# Substitutions in a nanobody against a Bacillales tRNA methyltransferase

Target, a tRNA methyltransferase from Bacillales (possibly a single domain): MKIFENIINHKINTITTDELLKYAKQFHIKITRQQAHDIANYLHGSNINIFDHSGRKTVIKEIAKIAGPETAKELNKLFVQFTK

Starting nanobody, numbered sequentially rather than by an antibody scheme: QVKLEESGGGSVQTGGSLRLTCAASGRTSSVKNYGWFRQAPGKEREFVSGIMVRIDMKGYADSVKGRFTISRDNAKNTVDLQMNSLKPEDTAIYYCAAKNSNSAKVAAEYYSYWGQGTQVTVSS

The two are predicted to dock like this:
């Protein structure tokens, strides 16, 4: 039963800059608007499944390139919580 | 601890509507997910609908999608299930459930807090 997994993956693959900034603020993850824009562009249409360990590692690696390792680490903690 | 109490159950005819309310009390600020489950006689408890509080995401089992709507009132600490276009196969005891984890999993064993259940009966 993958009800929320499908919804979460779809949101990630269609996320806008403004939505990403909203979620980042809610989860206390520091990103600038430019970083959010670059992350949203990377994610759009990517078909990434963050519930797959390999797919999640790929996303986190790219986010670290865009927003730095500390931001990527915090996001990874959140993604891992969803998978438990 | 979190205490959950369901209300709104009852009997309706096919095509009817009911609204269930789950009132949460206690350490509700720690709750990350709410769910509605149901159990028909002789069947396993099954997921009906849920909400992931922190990301405000709502999910539905395929059997109820388009007919049921989950909503949450943070000020009242309630989670409601609006059930429309009810069918006899919706007849069950409906349970409110909650968990403190952000897990996206919906199997019953991942939920730590449960209400007593409320009976919903849909007649032909």
């Amino acid at each position: 039963m993958k009800i929320f997994e499908n919804i979460i993956n779809h949101k990630i693959n269609t996320i806008t800059t403004d939505e990403l900034l909203k979620y980042a603020k809610q989860f206390h993850i520091k990103i600038t608007r430019q970083q959010a824009h670059d992350i949203a562009n990377y994610l759009h249409g990517s078909n990434i499944n963050i519930f797959d360990h390999s797919g999640r590692k790929t996303v986190i690696k790219e986010i670290a390139k865009i927003a730095g390792p500390e931001t990527a680490k915090e996001l990874n903690k959140l993604f891992v919580q969803f998978t438990k | 601890q979190v205490k959950l109490e369901e209300s709104g159950g009852g009997s309706v005819q096919t095509g009817g509507s009911l609204r269930l309310t789950c009132a949460a009390s206690g350490r509700t600020s720690s709750v990350k997910n709410y769910g509605w489950f149901r159990q028909a006689p002789g069947k396993e408890r099954e997921f009906v609908s849920g909400i992931m509080v922190r990301i405000d995401m709502k999910g539905y089992a395929d059997s109820v999608k388009g007919r049921f709507t989950i909503s949450r009132d943070n000020a009242k600490n309630t989670v409601d299930l609006q059930m429309n276009s009810l069918k006899p196969e919706d007849t069950a005891i409906y349970y409110c459930a909650a968990k403190n984890s952000n897990s996206a999993k919906v199997a019953a064993e991942y939920y730590s807090y449960w209400g007593q259940g409320t009976q919903v009966t849909v007649s032909s």

All structures and binding effects here are computed, not measured.

## Trial 1: N100G, S101T, N102Q, V106T

Q: In the binder's CDR3, Asn102 hydrogen-bonds to target Gln81 and touches Phe82, Val106 meets target Met1 and Phe4, and Asn100 and Ser101 have no steady partners. How do these substitutions change affinity?

A: They are predicted to lower it sharply from the starting design, which remains the reference. No reliable complex emerges, so the cause is unclear.

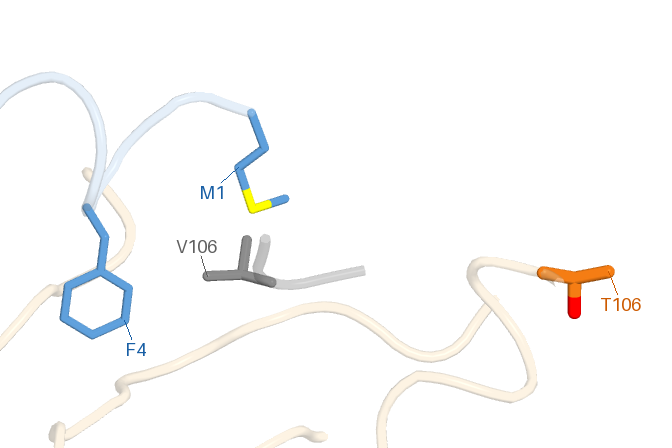
V106T overlaid on the reference pose near target Met1 and Phe4, with old side chains gray, new ones orange and target residues blue. These views use one predicted model apiece and draw its polar contacts as dashes; a bond that most other predictions lack is treated as absent in the text.

## Trial 2: R54K, S103L, A104S, K105R

Q: CDR2's Arg54 hydrogen-bonds with target Gln26 and touches Phe27. In CDR3, Ser103 and Ala104 hydrogen-bond to the backbone of target Lys84 and Phe82 respectively, Ala104 touches Phe51, and Lys105 lies against Lys84. Does this variant weaken or strengthen the association?

A: It weakens it greatly in the prediction, leaving the pose uncertain. Leucine lacks serine's hydroxyl, which may contribute.

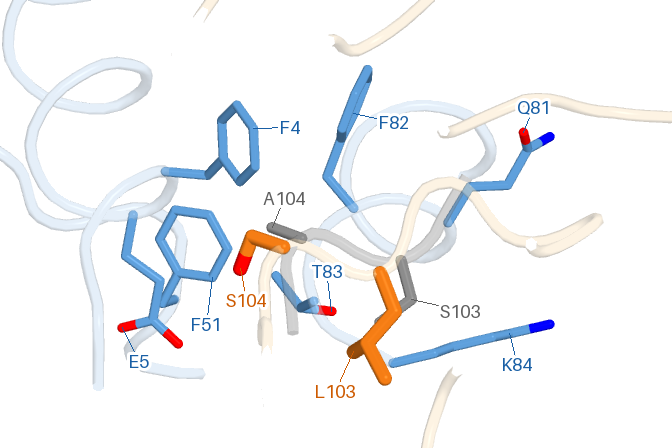
A104S and S103L near target Phe51, Phe82 and Lys84.

## Trial 3: V106T

Q: Binder Val106 rests against target Met1 and Phe4. Does V106T alone favour or disfavour binding?

A: It does neither in the prediction, so the reference stays. Thr106 keeps Phe4, though both it and framework Phe47 lose target Met1. Threonine's valine-like shape probably suffices.

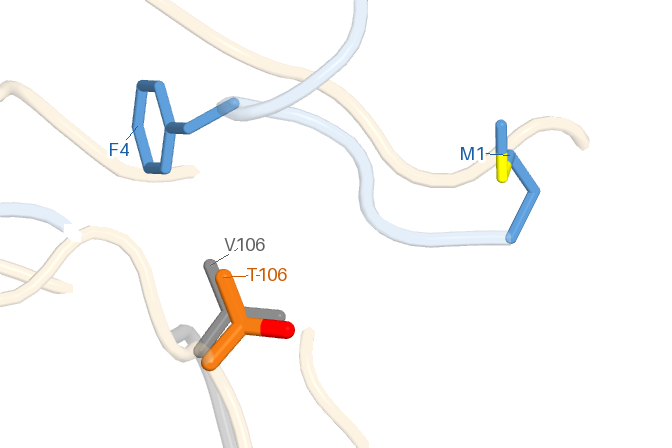
V106T beside target Met1 and Phe4.

## Trial 4: G50E, R54T, I55V, S103Q

Q: In CDR2, Gly50 grazes target Phe4, Arg54 engages Gln26 and Phe27, and Ile55 nestles among target Ile8, Tyr23, Phe27 and Phe82, its backbone hydrogen-bonding to Tyr23. CDR3's Ser103 bonds to target Lys84. Are these substitutions worth making?

A: Probably not; predicted binding falls steeply, with no dependable placement. Glu50 might force a charge against the nonpolar Phe4.

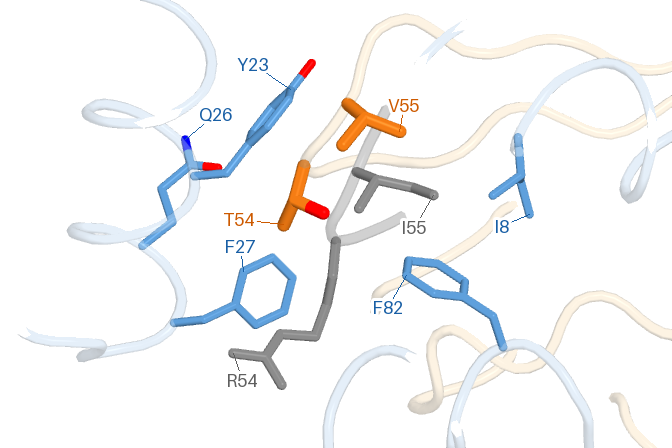
I55V and R54T near target Tyr23, Gln26 and Phe27.

## Trial 5: N102T

Q: Binder Asn102 hydrogen-bonds to target Gln81 and touches Phe82. Is binding better after N102T?

A: No, it is predicted to be worse. Thr102 keeps Phe82 but loses Gln81. It seems too short to keep the hydrogen bond or to compensate with nonpolar contact.

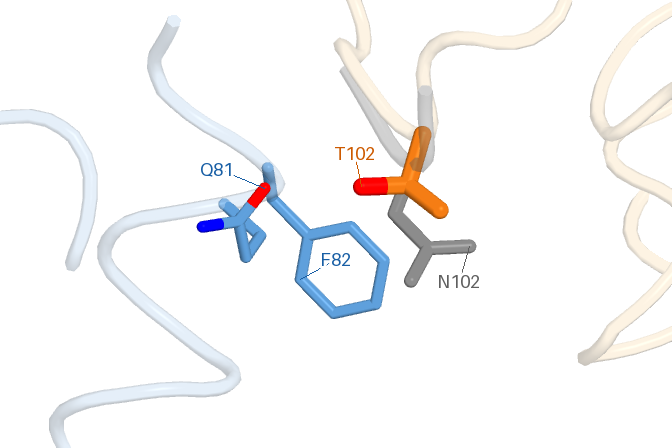
N102T beside target Gln81 and Phe82.

## Trial 6: K32E, R54L, I55V, S101T

Q: Binder Arg54 engages target Gln26 and Phe27, and Ile55 sits among Ile8, Tyr23, Phe27 and Phe82. CDR1's Lys32 and CDR3's Ser101 lack steady contacts. What do these substitutions do to affinity?

A: Nothing meaningful; predicted affinity holds steady and the reference stays. Leu54 keeps only Phe27, Val55 keeps Tyr23 and Phe27, and binder Ala104 gains target Phe4. Glu32 and Thr101 have no steady partners. The lost hydrogen bonds appear dispensable in this combination.

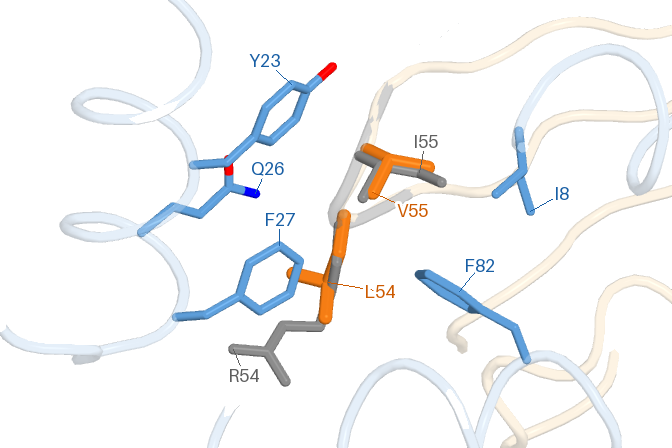
I55V and R54L near target Tyr23, Gln26 and Phe27.

## Trial 7: R54Y, I55L, G59P, K105R

Q: Binder Arg54 and Ile55 share target Phe27, CDR2's Gly59 brushes target Ile3, Phe4 and Ile7, and Lys105 touches Lys84. How does this set change affinity?

A: It probably lowers it greatly, and no credible pose is found. Proline could distort the backbone where glycine allows flexibility.

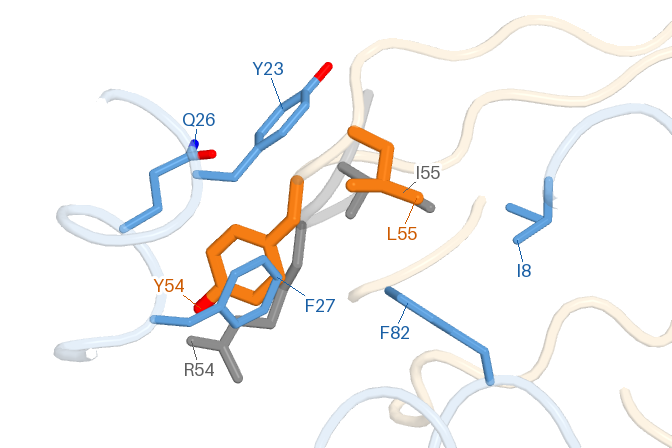
I55L and R54Y near target Tyr23, Gln26 and Phe27.

## Trial 8: R54Y, I55L, G59I, V106A

Q: Binder Arg54 and Ile55 adjoin target Phe27, while Gly59 and Val106 border Phe4. Does this variant weaken or strengthen the association?

A: It is predicted to weaken it severely, with the complex unresolved. The R54Y and I55L pair shared with trial 7 could be responsible, but so could replacing Gly59.

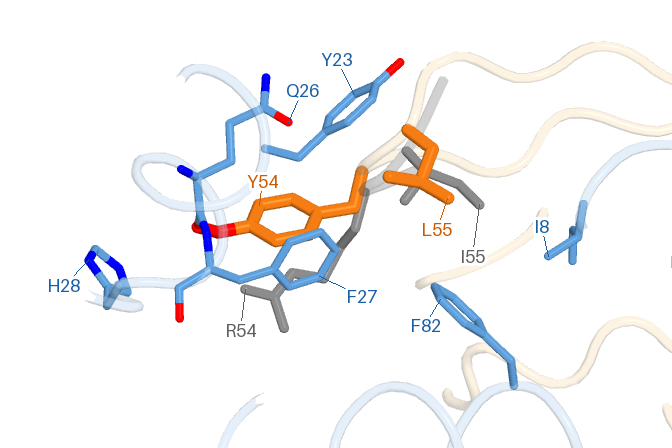
I55L and R54Y near target Tyr23, Gln26, Phe27 and His28.

## Trial 9: M57I, N102L, V106T, Y110H

Q: CDR2's Met57 lies against target Ile7, Ile8 and Lys11. In CDR3, Asn102 meets target Gln81 and Phe82, Val106 meets Met1 and Phe4, and Tyr110 has no steady partner. Does this set favour or disfavour binding?

A: It favours predicted binding and becomes the reference. Ile57 contacts Phe4 and Ile7, while Leu102 rests on Gln81 and Phe82 without the hydrogen bond. Thr106 and binder Phe47 again lose Met1, and His110 makes no steady contact. Since V106T alone is neutral, better nonpolar fit at 57 or 102 is plausible, though neither is isolated.

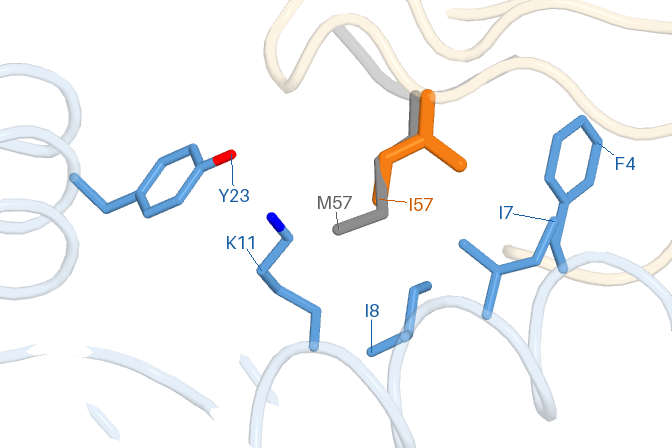
M57I near target Phe4, Ile7, Ile8 and Lys11.

## Trial 10: V53I

Q: CDR2's Val53 has no steady contact with the target. Is V53I worth making?

A: Probably, yes. A gain in binding is predicted, and this becomes the reference. Ile53 has no steady contact either, but binder Ile57 gains target Lys11, and Ile55 recovers its backbone hydrogen bond to target Tyr23. The larger side chain may brace the loop.

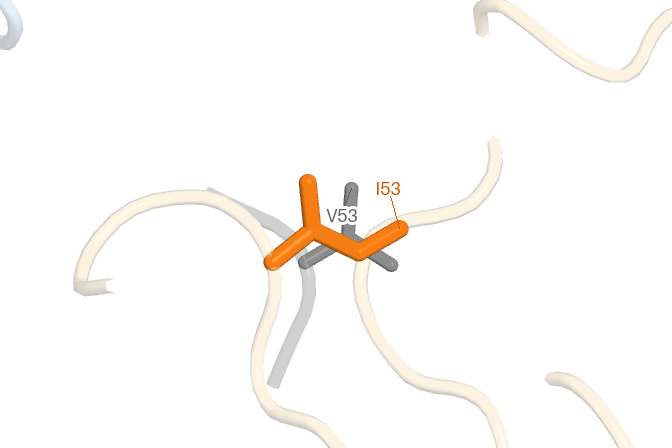
V53I, with no target residue close enough to draw.

## Trial 11: D56E, K58L, K99D

Q: CDR2's Asp56 and CDR3's Lys99 lack steady partners, and CDR2's Lys58 skims target Phe4 and Ile7. Is binding better after these substitutions?

A: Yes, it is predicted to be better, and the variant becomes the reference. Glu56 forms a salt bridge with target Lys22 and a hydrogen bond to Tyr23, plausibly because glutamate reaches farther than aspartate. Leu58 still only skims, and Asp99 has no steady partner. Binder Ala104 adds contact with target Phe82, and Lys105 hydrogen-bonds to the backbone of target Thr83. No single substitution can be credited.

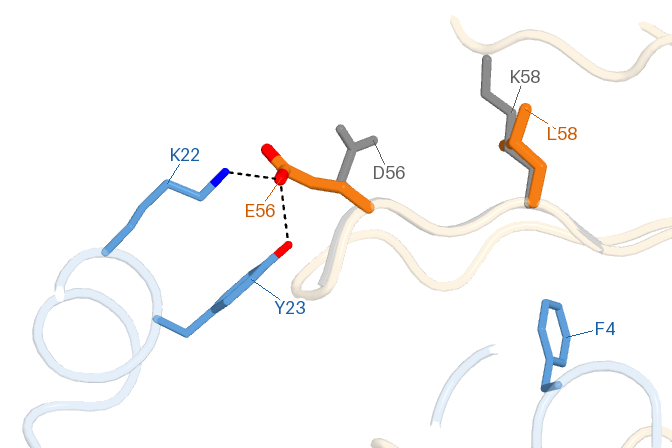
K58L and D56E near target Phe4, Lys22 and Tyr23.

## Trial 12: I51M, G59L, Y111R

Q: CDR2's Ile51 and Gly59 and CDR3's Tyr111 all lightly touch target Phe4, with Gly59 also brushing Ile3 and Ile7. What do these substitutions do to affinity?

A: They lower predicted affinity greatly. The binder adopts a different pose, with Leu59 against target Lys11 and no steady contacts for Met51 or Arg111. Leucine may not fit where glycine sits.

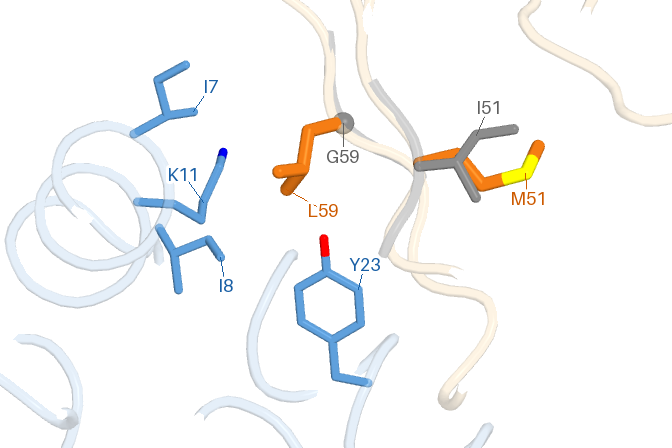
G59L and I51M near target Ile7, Ile8, Lys11 and Tyr23, with the two binders superimposed.

## Trial 13: K32I, M52L, I55V, L58K

Q: CDR2's Met52 contacts target Phe4, Ile8 and Phe82, and Ile55 shares the latter two. Binder Leu58 skims target Phe4 and Ile7, and Lys32 has no steady partner. How does this set change affinity?

A: A large drop is predicted, without a trustworthy pose. Val55 and Lys58 are tolerated in earlier designs, so one suspect is Leu52, whose branching may fit less well than flexible methionine.

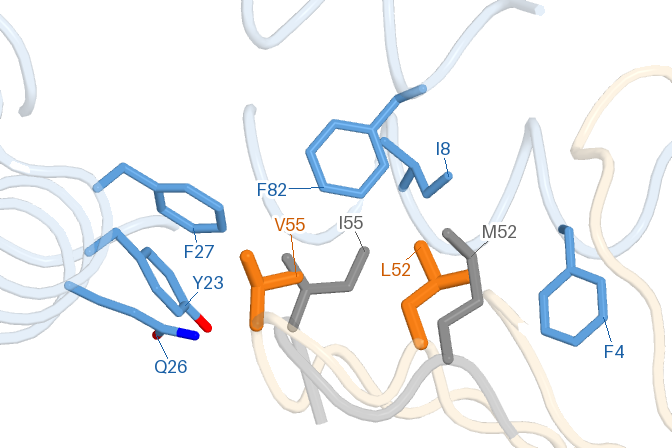
I55V and M52L near target Phe4, Ile8, Phe27 and Phe82.

## Trial 14: I57L, L102Q, A104P

Q: Binder Ile57 now contacts target Phe4, Ile7, Ile8 and Lys11, and Leu102 meets Gln81 and Phe82. Ala104 touches target Phe51 and Phe82, hydrogen-bonding backbone to backbone with the latter. Does this variant weaken or strengthen the association?

A: It is expected to weaken it drastically, and its placement is uncertain. Proline lacks a backbone NH and could disrupt the pairing with Phe82.

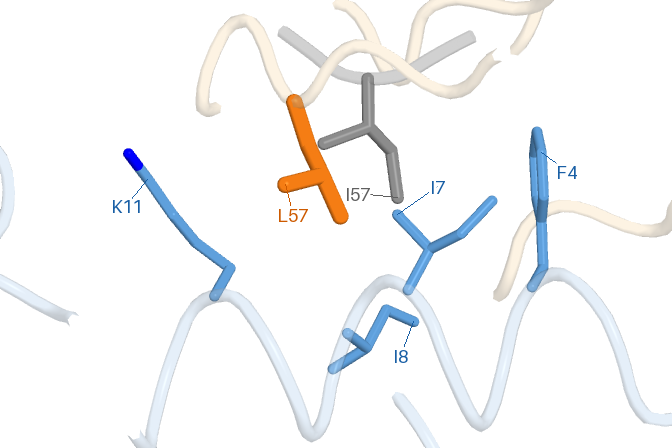
I57L near target Phe4, Ile7, Ile8 and Lys11.

## Trial 15: I57V, L58I, G59V, S103G

Q: Binder Ile57, Leu58 and Gly59 face target Phe4 and Ile7, and Ser103 hydrogen-bonds to the backbone of target Lys84. Does this set favour or disfavour binding?

A: It strongly disfavours predicted binding, and no convincing complex forms. Crowding at 59, reduced contact at 57 and loss of the serine hydroxyl could each contribute.

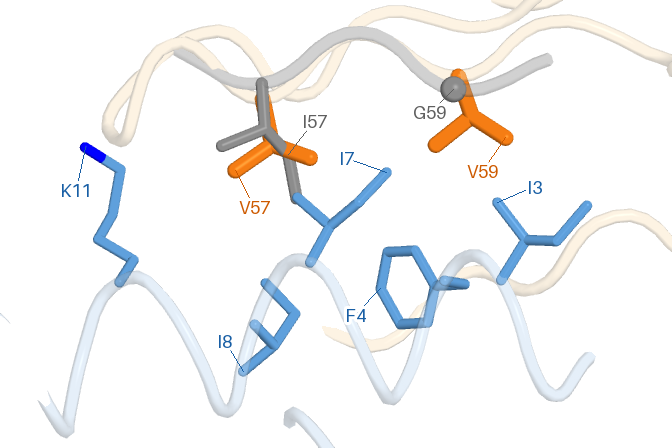
I57V and G59V near target Ile3, Phe4 and Ile7.

## Trial 16: I55D, I57P, L102P

Q: Binder Ile55 sits among target Ile8, Tyr23, Phe27 and Phe82, Ile57 lies along Phe4, Ile7, Ile8 and Lys11, and Leu102 meets Gln81 and Phe82. Are these substitutions worth making?

A: Probably not; predicted binding falls heavily and the pose is unreliable. Aspartate would put a charge in a nonpolar pocket, and the prolines may strain both loops.

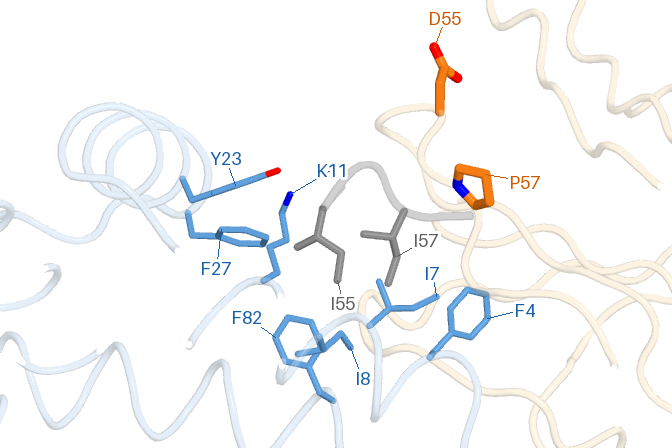
I55D and I57P overlaid on the reference pose near target Ile8, Tyr23, Phe27 and Phe82.

## Trial 17: R54M, I55D, G59V

Q: Binder Arg54 engages target Gln26 and Phe27, Ile55 occupies the adjoining pocket, and Gly59 brushes Ile3, Phe4 and Ile7. Is binding better after these substitutions?

A: No, it is predicted to be far worse, with no settled pose. Since leucine is tolerated at 54 in trial 6, the charge at 55 and bulk at 59 seem likelier causes.

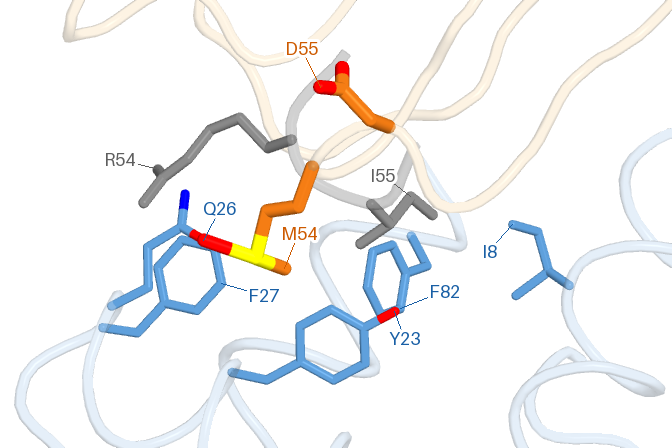
R54M and I55D near target Tyr23, Gln26, Phe27 and Phe82.

## Trial 18: I57Y

Q: Binder Ile57 contacts target Phe4, Ile7, Ile8 and Lys11. What does I57Y do to affinity?

A: It lowers predicted affinity sharply, leaving no reliable complex. A site that accepts methionine and isoleucine probably lacks room for a rigid aromatic ring.

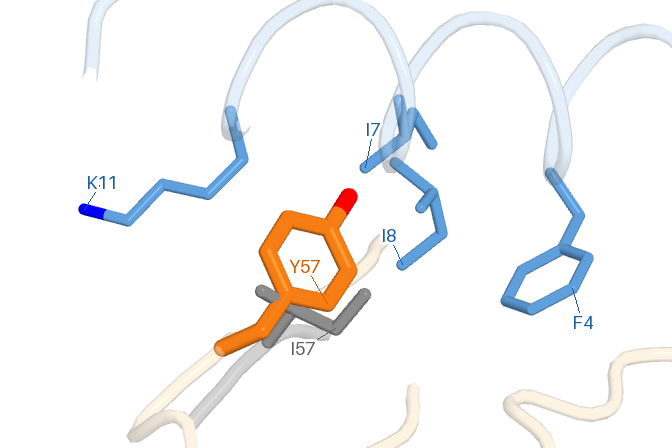
I57Y near target Phe4, Ile7, Ile8 and Lys11.

## The overall best design

The trial 11 design carries V53I, D56E, M57I, K58L, K99D, N102L, V106T and Y110H. It is predicted to bind far better than the start, through a confidently modelled interface.

Final sequence: QVKLEESGGGSVQTGGSLRLTCAASGRTSSVKNYGWFRQAPGKEREFVSGIMIRIEILGYADSVKGRFTISRDNAKNTVDLQMNSLKPEDTAIYYCAADNSLSAKTAAEHYSYWGQGTQVTVSS

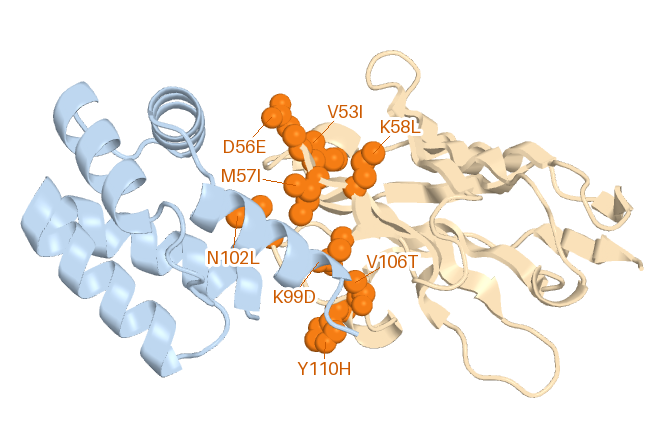
The final complex, with the target pale blue, the binder pale orange and side chains that differ from the start as orange spheres.

## What this target wants from a binder

The predictions favour nonpolar side chains against the target's helical patch of Ile3, Phe4, Ile7, Ile8, Tyr23, Phe27 and Phe82. Binder Phe47, Met52, Ile55 and Ile57 supply them, with Ile53 perhaps supporting CDR2. In CDR3, the favoured design has Leu102 against target Gln81 and Phe82 and a small Ala104 beside Phe51. Valine or threonine serves at 106.

Polar contacts line the edges. Binder Glu56 reaches target Lys22 and Tyr23, while Ser103, Ala104 and Lys105 hydrogen-bond to the target's C-terminal backbone. Binder Arg54 bonds with target Gln26, although it appears replaceable in at least one combination.

Single substitutions argue against tyrosine at 57 and threonine at 102. The predictions also discourage replacing Gly59 or Ser103, placing a charge at 55 and adding prolines to the contact loops, though that evidence comes only from combined substitutions.